Biochemist: The target is a LuxR C-terminal-related transcriptional regulator from Actinomycetes, possibly just one domain of it.

Target sequence: MNSSMGGAHLLTQEDRDLLVLLAECTSDEQIARRALMSVRTVRRRIARIMALLSVNNRYALGIAVSSLDLVAYREGADKVLVGSARP

Starting nanobody, numbered sequentially along the chain: QVQLQESGGGLVQPGGSLRLSCTASESLSSLVSMGWYRQISGKERELVARIEADDDRADYSDSVKGRFTITRDNTKNTVYLQMNSLKRGDTAVYYCNAARLRGGTVYMIWGQGTQVTVSS

Predicted complex (target, then binder):
């Protein structure tokens, strides 16, 4: 795991929306249709997010994103809960 | 194999400016993005700024936003970091970095580092 996850604060809402699509969709083509982007653009933007988070592949990206989501429980954003958290 | 060549570091007084350059041995179009990181003595390496290889989107850490600007010149395969309003806390070794995507994996390539010292 990379200690440079400090780049997480640089993710834009557009980046986070793309990460949600990555978790929901079954292919880059489906992501591209839903995001109104080309598949090439989808792949490059995901790679940019990986570079910002200093992770090398999508499995590592999923682990990093899950950690951020678990810590993103906040009162001001919404009370979502942490659905998945388990202390 | 991509190689990165950095230049532009040095000694400068607080409030001063420096411009770092980093030239890649291949076309920037073969990369996803390039950026600058720094290592302040005693701390872990941290992101400073990053710019896309194929458009002008740039991301900056909060500590440098408004003072540093990253730009790209595709004809020279070079990215620049303009550092203005330098503070003593900006003293660090600055590393250029490039990200390359192959087969779904991102590979990070690092330069050798250039020292920036902000001191009266």
């Amino acid at each position: 795991m990379n200690s440079s996850m400090g780049g997480a604060h640089l993710l834009t809402q557009e980046d986070r929306d793309l990460l949600v699509l990555l978790a929901e969709c079954t292919s880059d083509e489906q992501i591209a249709r839903r995001a109104l982007m080309s598949v090439r653009t989808v792949r490059r933007r995901i790679a940019r997010i990986m570079a910002l988070l200093s992770v090398n592949n999508r499995y590592a990206l999923g682990i990093a994103v899950s950690s951020l989501d678990l810590v993103a429980y906040r009162e001001g954003a919404d009370k979502v809960l942490v659905g998945s958290a388990r202390p | 194999q991509v190689q990165l060549q950095e230049s532009g570091g040095g000694l400068v007084q607080p409030g001063g400016s420096l411009r770092l350059s980093c030239t890649a041995s291949e076309s920037l179009s073969s990369l996803v993005s390039m950026g600058w990181y720094r290592q302040i003595s005693g701390k872990e390496r941290e992101l400073v700024a990053r710019i896309e290889a194929d458009d002008d989107r740039a991301d900056y850490s909060d500590s440098v936003k408004g003072r540093f600007t990253i730009t790209r010149d595709n004809t020279k395969n070079t990215v620049y970091l303009q550092m203005n309003s330098l503070k003593r806390g900006d003293t660090a070794v600055y590393y250029c970095n490039a990200a390359r995507l192959r087969g779904g994996t991102v590979y990070m390539i690092w330069g050798q580092g250039t020292q920036v010292t902000v001191s009266s």

Structural biologist: Every structure and every effect on binding here comes from computation rather than experiment.

Biochemist: Is L101->V, in the binder's CDR3, bad news for binding?

Structural biologist: Yes, it's predicted to be very bad news. L101 packs against the target's A47, and with valine there is no reliable pose for the complex. Valine is shorter and branches nearer the backbone, so it may not reach that small hydrophobic surface.

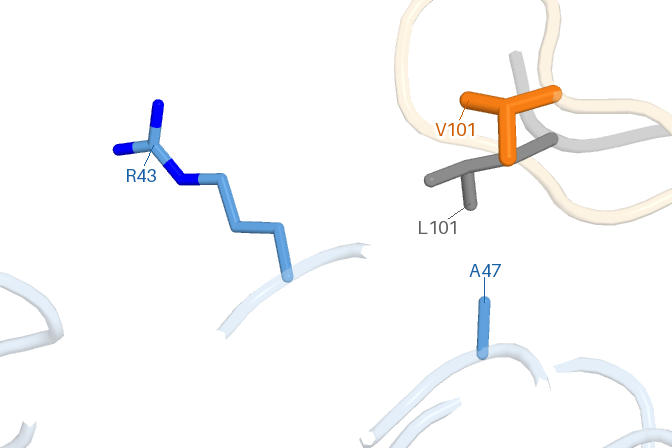
L101->V overlaid on the earlier pose near target R43 and A47, with the old side chain gray, the new one orange and target residues blue. In every panel, a dashed line is a polar contact in that particular model; the description keeps to bonds found in a majority of the models.

Biochemist: What does T105->I, also in CDR3, do to affinity?

Structural biologist: It reduces predicted affinity. T105 rests against the target's N56, and the isoleucine variant has no convincing placement. The swap removes a hydroxyl beside a polar residue, but threonine makes no hydrogen bond to the target here, so the cause is unclear.

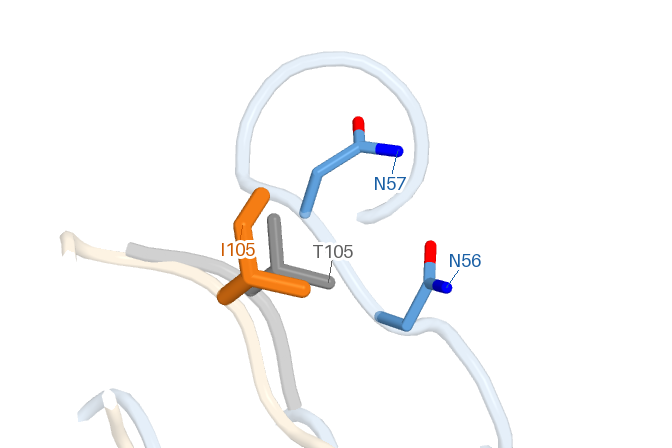
T105->I beside target N56 and N57.

Biochemist: Identify the impact of R50->E, in CDR2, on binding strength.

Structural biologist: Predicted binding strength decreases sharply, and the pose becomes uncertain. The binder's R50 packs on the target's L52, a job that arginine's long side chain can do without forming a salt bridge. Glutamate probably offers less reach, and it puts negative charge near the binder's own acidic CDR2 residues.

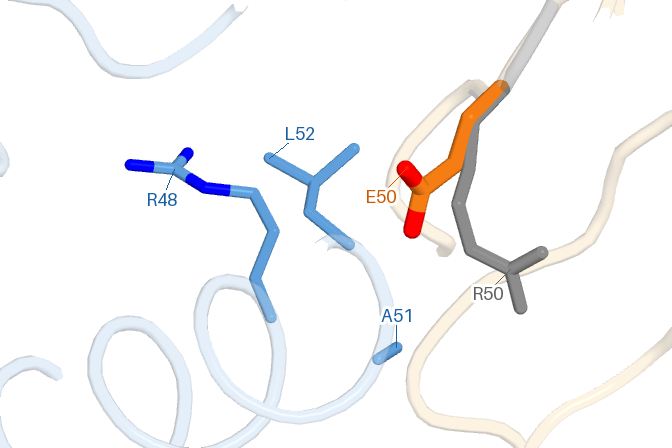
R50->E overlaid on the earlier pose, with target R48, A51 and L52.

Biochemist: Is E52->V, in the same loop, bad news?

Structural biologist: Yes, the predicted loss is large. The binder's E52 both packs against the target's R48 and forms a salt bridge with it. Valine cannot pair with that positive charge, which may be why no dependable pose emerges.

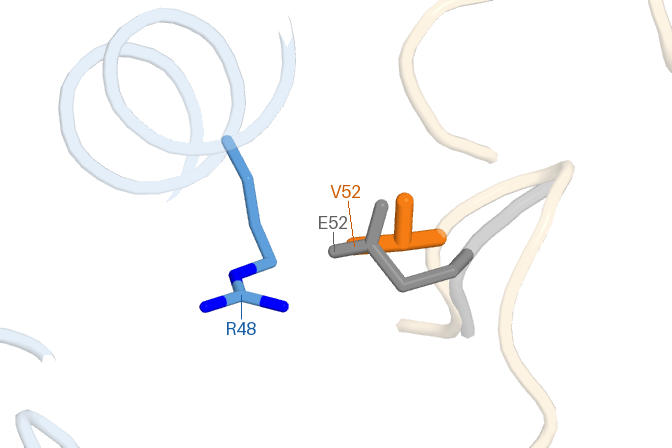
E52->V overlaid on the earlier pose beside target R48.

Biochemist: What does L31->V, in CDR1, do to affinity?

Structural biologist: It lowers the expected affinity and leaves the docking in doubt. L31 hydrogen-bonds to the target's R44 through its backbone, which valine also has, so the contact doesn't explain the loss. A beta-branched side chain might alter the loop's shape.

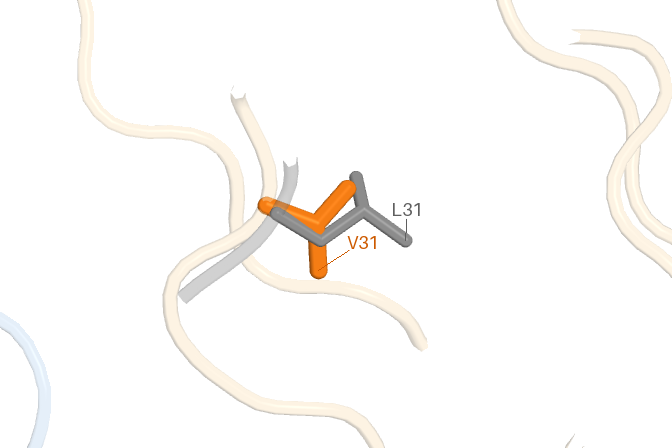
L31->V, with no target residue close enough to be drawn.

Biochemist: Describe the impact of A53->Q, in CDR2.

Structural biologist: Modelled binding strength decreases. The binder's A53 only grazes the target's R44, and the glutamine variant cannot be placed with confidence. A longer side chain could crowd that arginine, which forms a salt bridge with the binder's neighbouring D54.

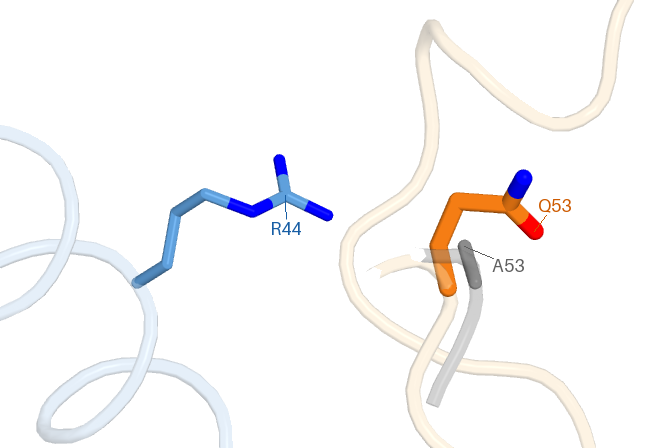
A53->Q overlaid on the earlier pose beside target R44.

Biochemist: Is V106->D, in CDR3, bad news for binding?

Structural biologist: Yes, very bad in the prediction, with no trustworthy pose. V106 packs on the target's A47, M50 and N56, while its backbone hydrogen-bonds to N56. Aspartate would put a charge against a largely nonpolar patch, where losing its surrounding water is likely to be costly.

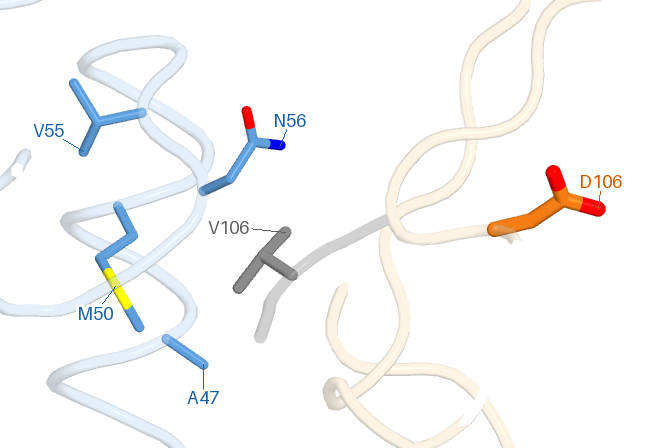
V106->D overlaid on the earlier pose among target A47, M50, V55 and N56.

Biochemist: What does E52->D do to affinity?

Structural biologist: It raises predicted affinity greatly, and this variant becomes the best design so far. Like glutamate, the binder's D52 packs on the target's R48 and forms a salt bridge with it, so the contacts alone don't explain the gain. Being one methylene shorter, aspartate may position the charge better and have less flexibility to lose on binding.

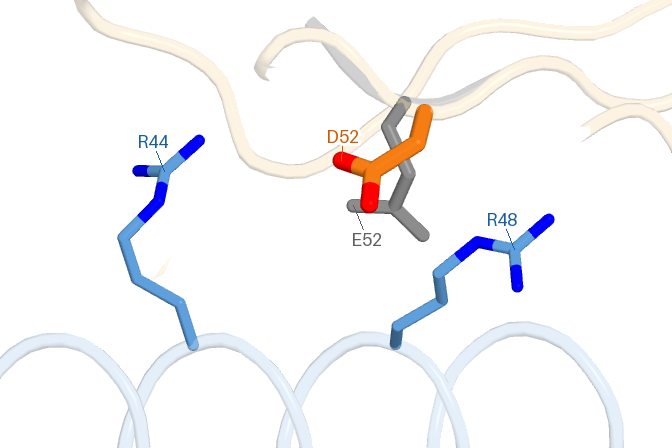
E52->D beside target R44 and R48.

Biochemist: With D52 in place, identify the impact of V32->D, in CDR1.

Structural biologist: Computed binding strength falls steeply, and the pose is no longer reliable. V32 packs against the target's A47 and R48. An acid might seem a natural partner for that arginine, but this spot appears to need nonpolar packing, and the binder's D52 already supplies a countercharge.

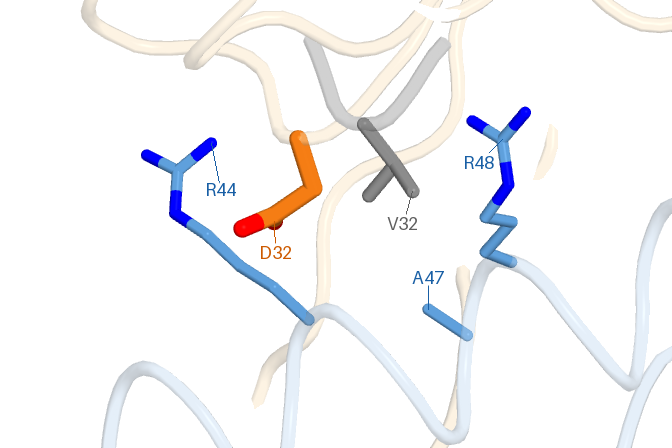
V32->D near target R44, A47 and R48.

Biochemist: Is D52->R bad news?

Structural biologist: Yes, the model shows a large loss and no settled pose. The swap replaces the salt bridge to the target's R48 with a positive charge facing another. Taken with the valine variant, it suggests that binder position 52 needs an acid.

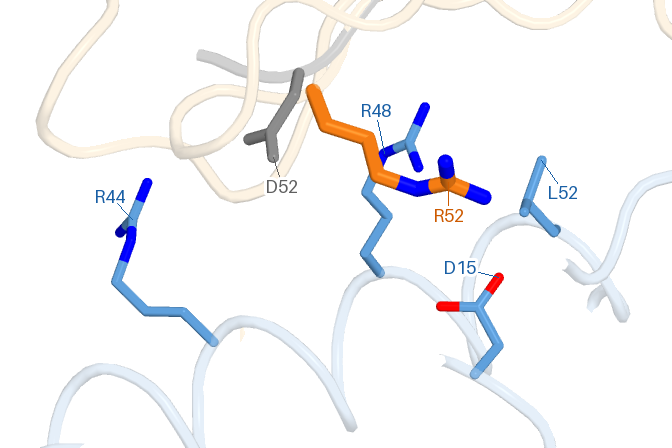
D52->R overlaid on the earlier pose, with target D15, R44, R48 and L52.

Biochemist: What does M108->F, in CDR3, do to affinity?

Structural biologist: It raises predicted affinity, so F108 joins D52 in the best design so far. Methionine packs only on the target's A51, whereas phenylalanine also reaches S54 and N56 in the adjoining target loop. The binder's V106 packs more closely on N56 too. The flat, rigid ring seems to cover this surface more fully.

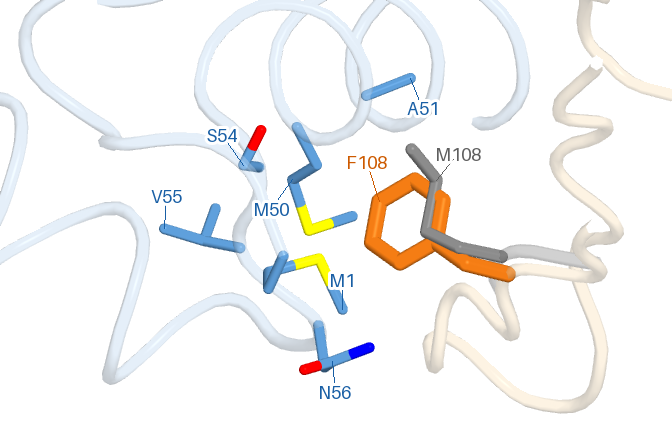
M108->F with target M1, M50, A51, S54, V55 and N56.

Biochemist: On that design, what is the impact of V106->E?

Structural biologist: Predicted binding strength decreases a great deal, with no credible placement. Valine's packing on the target's A47, M50 and N56 is again at stake, along with its backbone hydrogen bonds. Glutamate's extra length doesn't rescue what aspartate loses, which points to the charge as the likely trouble.

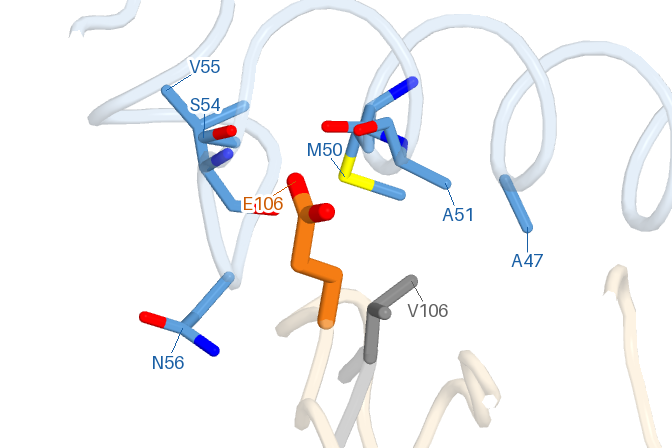
V106->E overlaid on the earlier pose among target A47, M50, A51, S54, V55 and N56.

Biochemist: Is L101->I bad news for binding?

Structural biologist: Yes, it's expected to be very bad news. In the best design so far, L101 packs on the target's R43 and A47, and isoleucine keeps only A47. The binder's R50 also loses the target's L52, and the binder's D55 gives up a salt bridge to target R48 while its D59 gains one. Isoleucine and valine both branch at the beta carbon, so leucine's shape probably matters as well as its hydrophobicity.

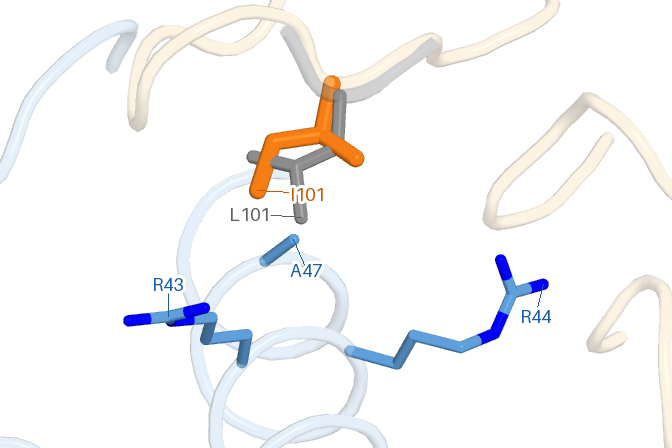
L101->I beside target R43, R44 and A47.

Biochemist: What does D59->V, in CDR2, do to affinity?

Structural biologist: It leaves predicted affinity about the same, and the swap isn't kept. D59 packs on the target's L10 and L52, while valine packs only on L10. The binder's R57 trades its salt bridge to target D15 for one to E14, loses a hydrogen bond to the L10 backbone and approaches the like-charged R45. The binder's R50 also loses the target's A51. This region seems able to rearrange at little net cost.

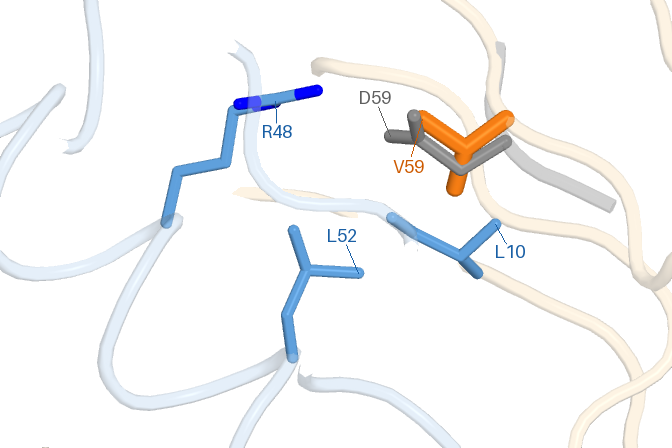
D59->V with target L10, R48 and L52.

Biochemist: Identify the impact of F108->D on binding strength.

Structural biologist: Modelled binding strength drops heavily, and the pose is uncertain. The ring that covers the target's A51, S54 and N56 gives way to a small, charged group. Aspartate presumably cannot replace that packing, and none of those residues offers it a positive charge.

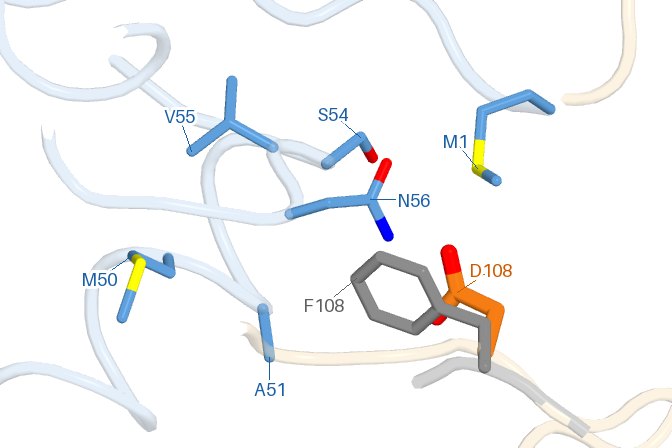
F108->D overlaid on the earlier pose, with target M1, M50, A51, S54, V55 and N56.

Biochemist: Is T105->I bad news now that the binder carries D52 and F108?

Structural biologist: No, it's predicted to be neither good nor bad, and threonine stays. Here T105 only brushes the target's N56, and isoleucine brushes N56 and N57. Elsewhere, the binder's R50 loses its packing on target L52, and its D59 loses target L10. The same swap hurts the starting design, so its effect depends on context, and the improved interface may tolerate it better.

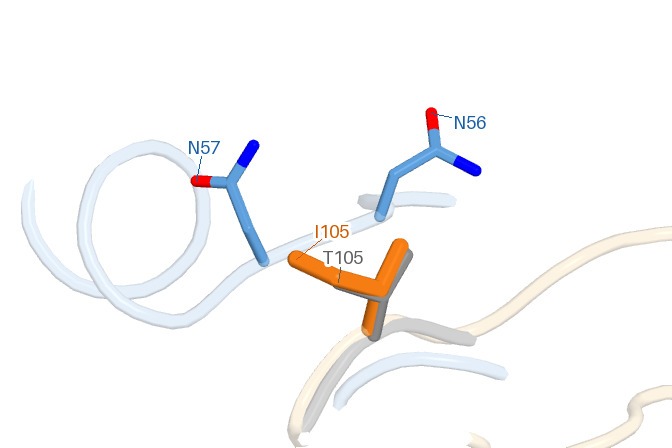
T105->I in the design carrying D52 and F108, beside target N56 and N57.

Biochemist: What does F108->W do to affinity?

Structural biologist: It reduces predicted affinity severely. Tryptophan keeps the target's A51 and N56 but exchanges S54 for V55. Further away, the binder's R50 loses target L52, its D55 loses the salt bridge to R48, and its R57 loses the hydrogen bond to the L10 backbone. The binder does gain a salt bridge from D59 to target R48 and a hydrogen bond from the V32 backbone to target R44. I infer that the larger ring shifts the binder into a poorer fit.

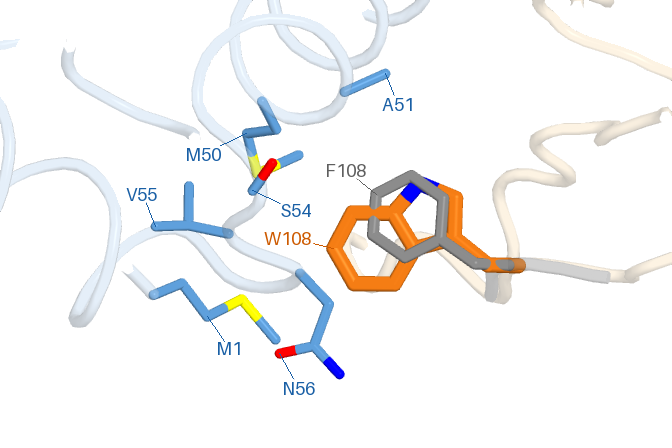
F108->W with target M1, M50, A51, S54, V55 and N56.

Biochemist: Describe the impact of V32->W.

Structural biologist: Expected binding strength decreases sharply, with no reliable pose. Valine sits against the target's A47 and R48, on a helix where tryptophan probably finds too little room. Since aspartate also fares badly, this binder position seems to need a side chain that is both small and nonpolar.

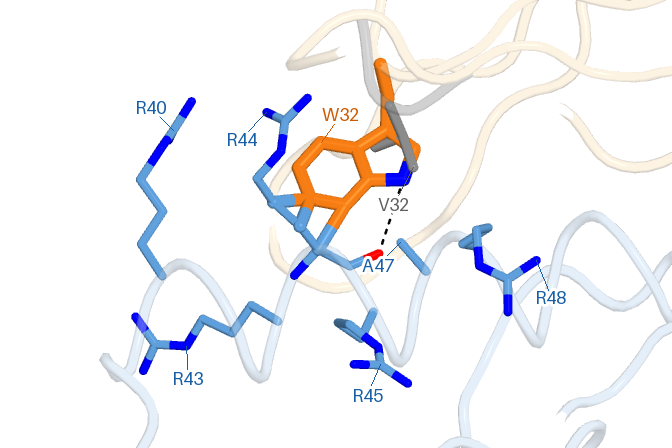
V32->W with target R40, R43, R44, R45, A47 and R48.

Biochemist: Is G104->T, in CDR3, bad news for binding?

Structural biologist: No, it's predicted to be good news, and the swap is kept. Glycine only skims the target's M50, N56 and N57, whereas threonine packs on the target's R58. The binder's L101 also gains packing on target R44. Adding a side chain extends the interface and may steady the loop, since glycine is unusually flexible.

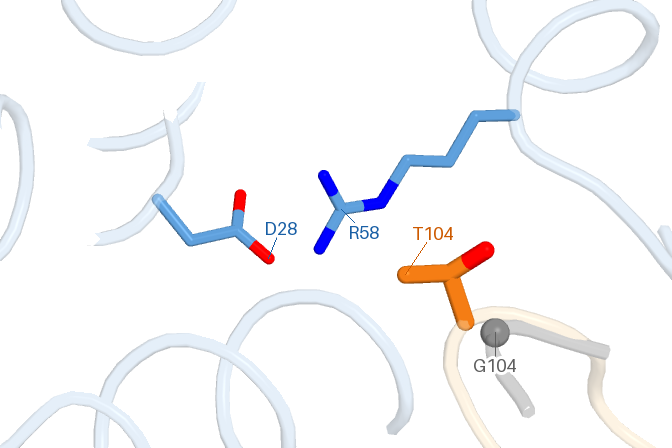
G104->T near target D28 and R58.

Biochemist: Which design is best overall?

Structural biologist: The one carrying E52->D, M108->F and G104->T. It is predicted to bind far better than the starting design, with a confidently modelled interface.

Final sequence: QVQLQESGGGLVQPGGSLRLSCTASESLSSLVSMGWYRQISGKERELVARIDADDDRADYSDSVKGRFTITRDNTKNTVYLQMNSLKRGDTAVYYCNAARLRGTTVYFIWGQGTQVTVSS

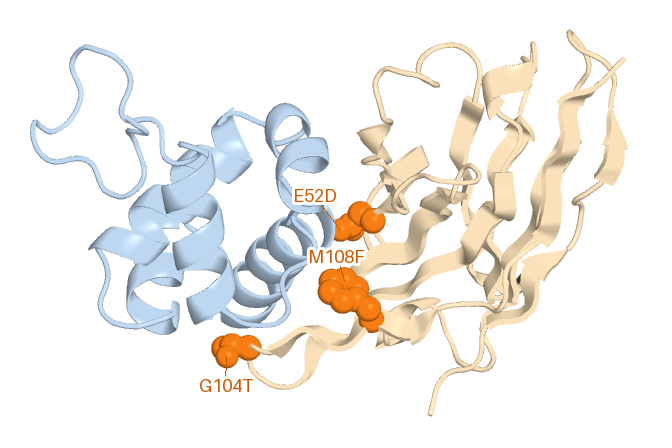
The whole final complex, with the target pale blue, the binder pale orange and the side chains that differ from the start shown as orange spheres.

Biochemist: What does this target want from a binder?

Structural biologist: The predictions favor acids facing the target's arginines, next to well-fitted nonpolar packing. In CDR2, the binder's D52 and D55 pair with target R48, and its D54 pairs with target R40 and R44. Of these positions only 52 is varied, and there aspartate does better than glutamate, while valine and arginine do badly. The binder's R50, lying on target A51 and L52, is favored over glutamate.

For packing, they favor a small valine at binder position 32 against target A47 and R48, and leucine at 101 against R43, R44 and A47. Valine at 106 covers the target's A47 and M50 while its backbone bonds to N56. Phenylalanine at 108 spans the target's A51 and the loop from S54 to N56, and threonine at 104 reaches target R58. Binder positions 59 and 105 look more forgiving, though 105 only in the improved design.

They disfavor acids at binder positions 32, 106 and 108 despite the target's many arginines, tryptophan at 32 or 108, beta-branched replacements for L31 or L101, and glutamine in place of A53. In these models, charge helps where it meets a partner, and hydrophobic bulk helps only where its shape fits.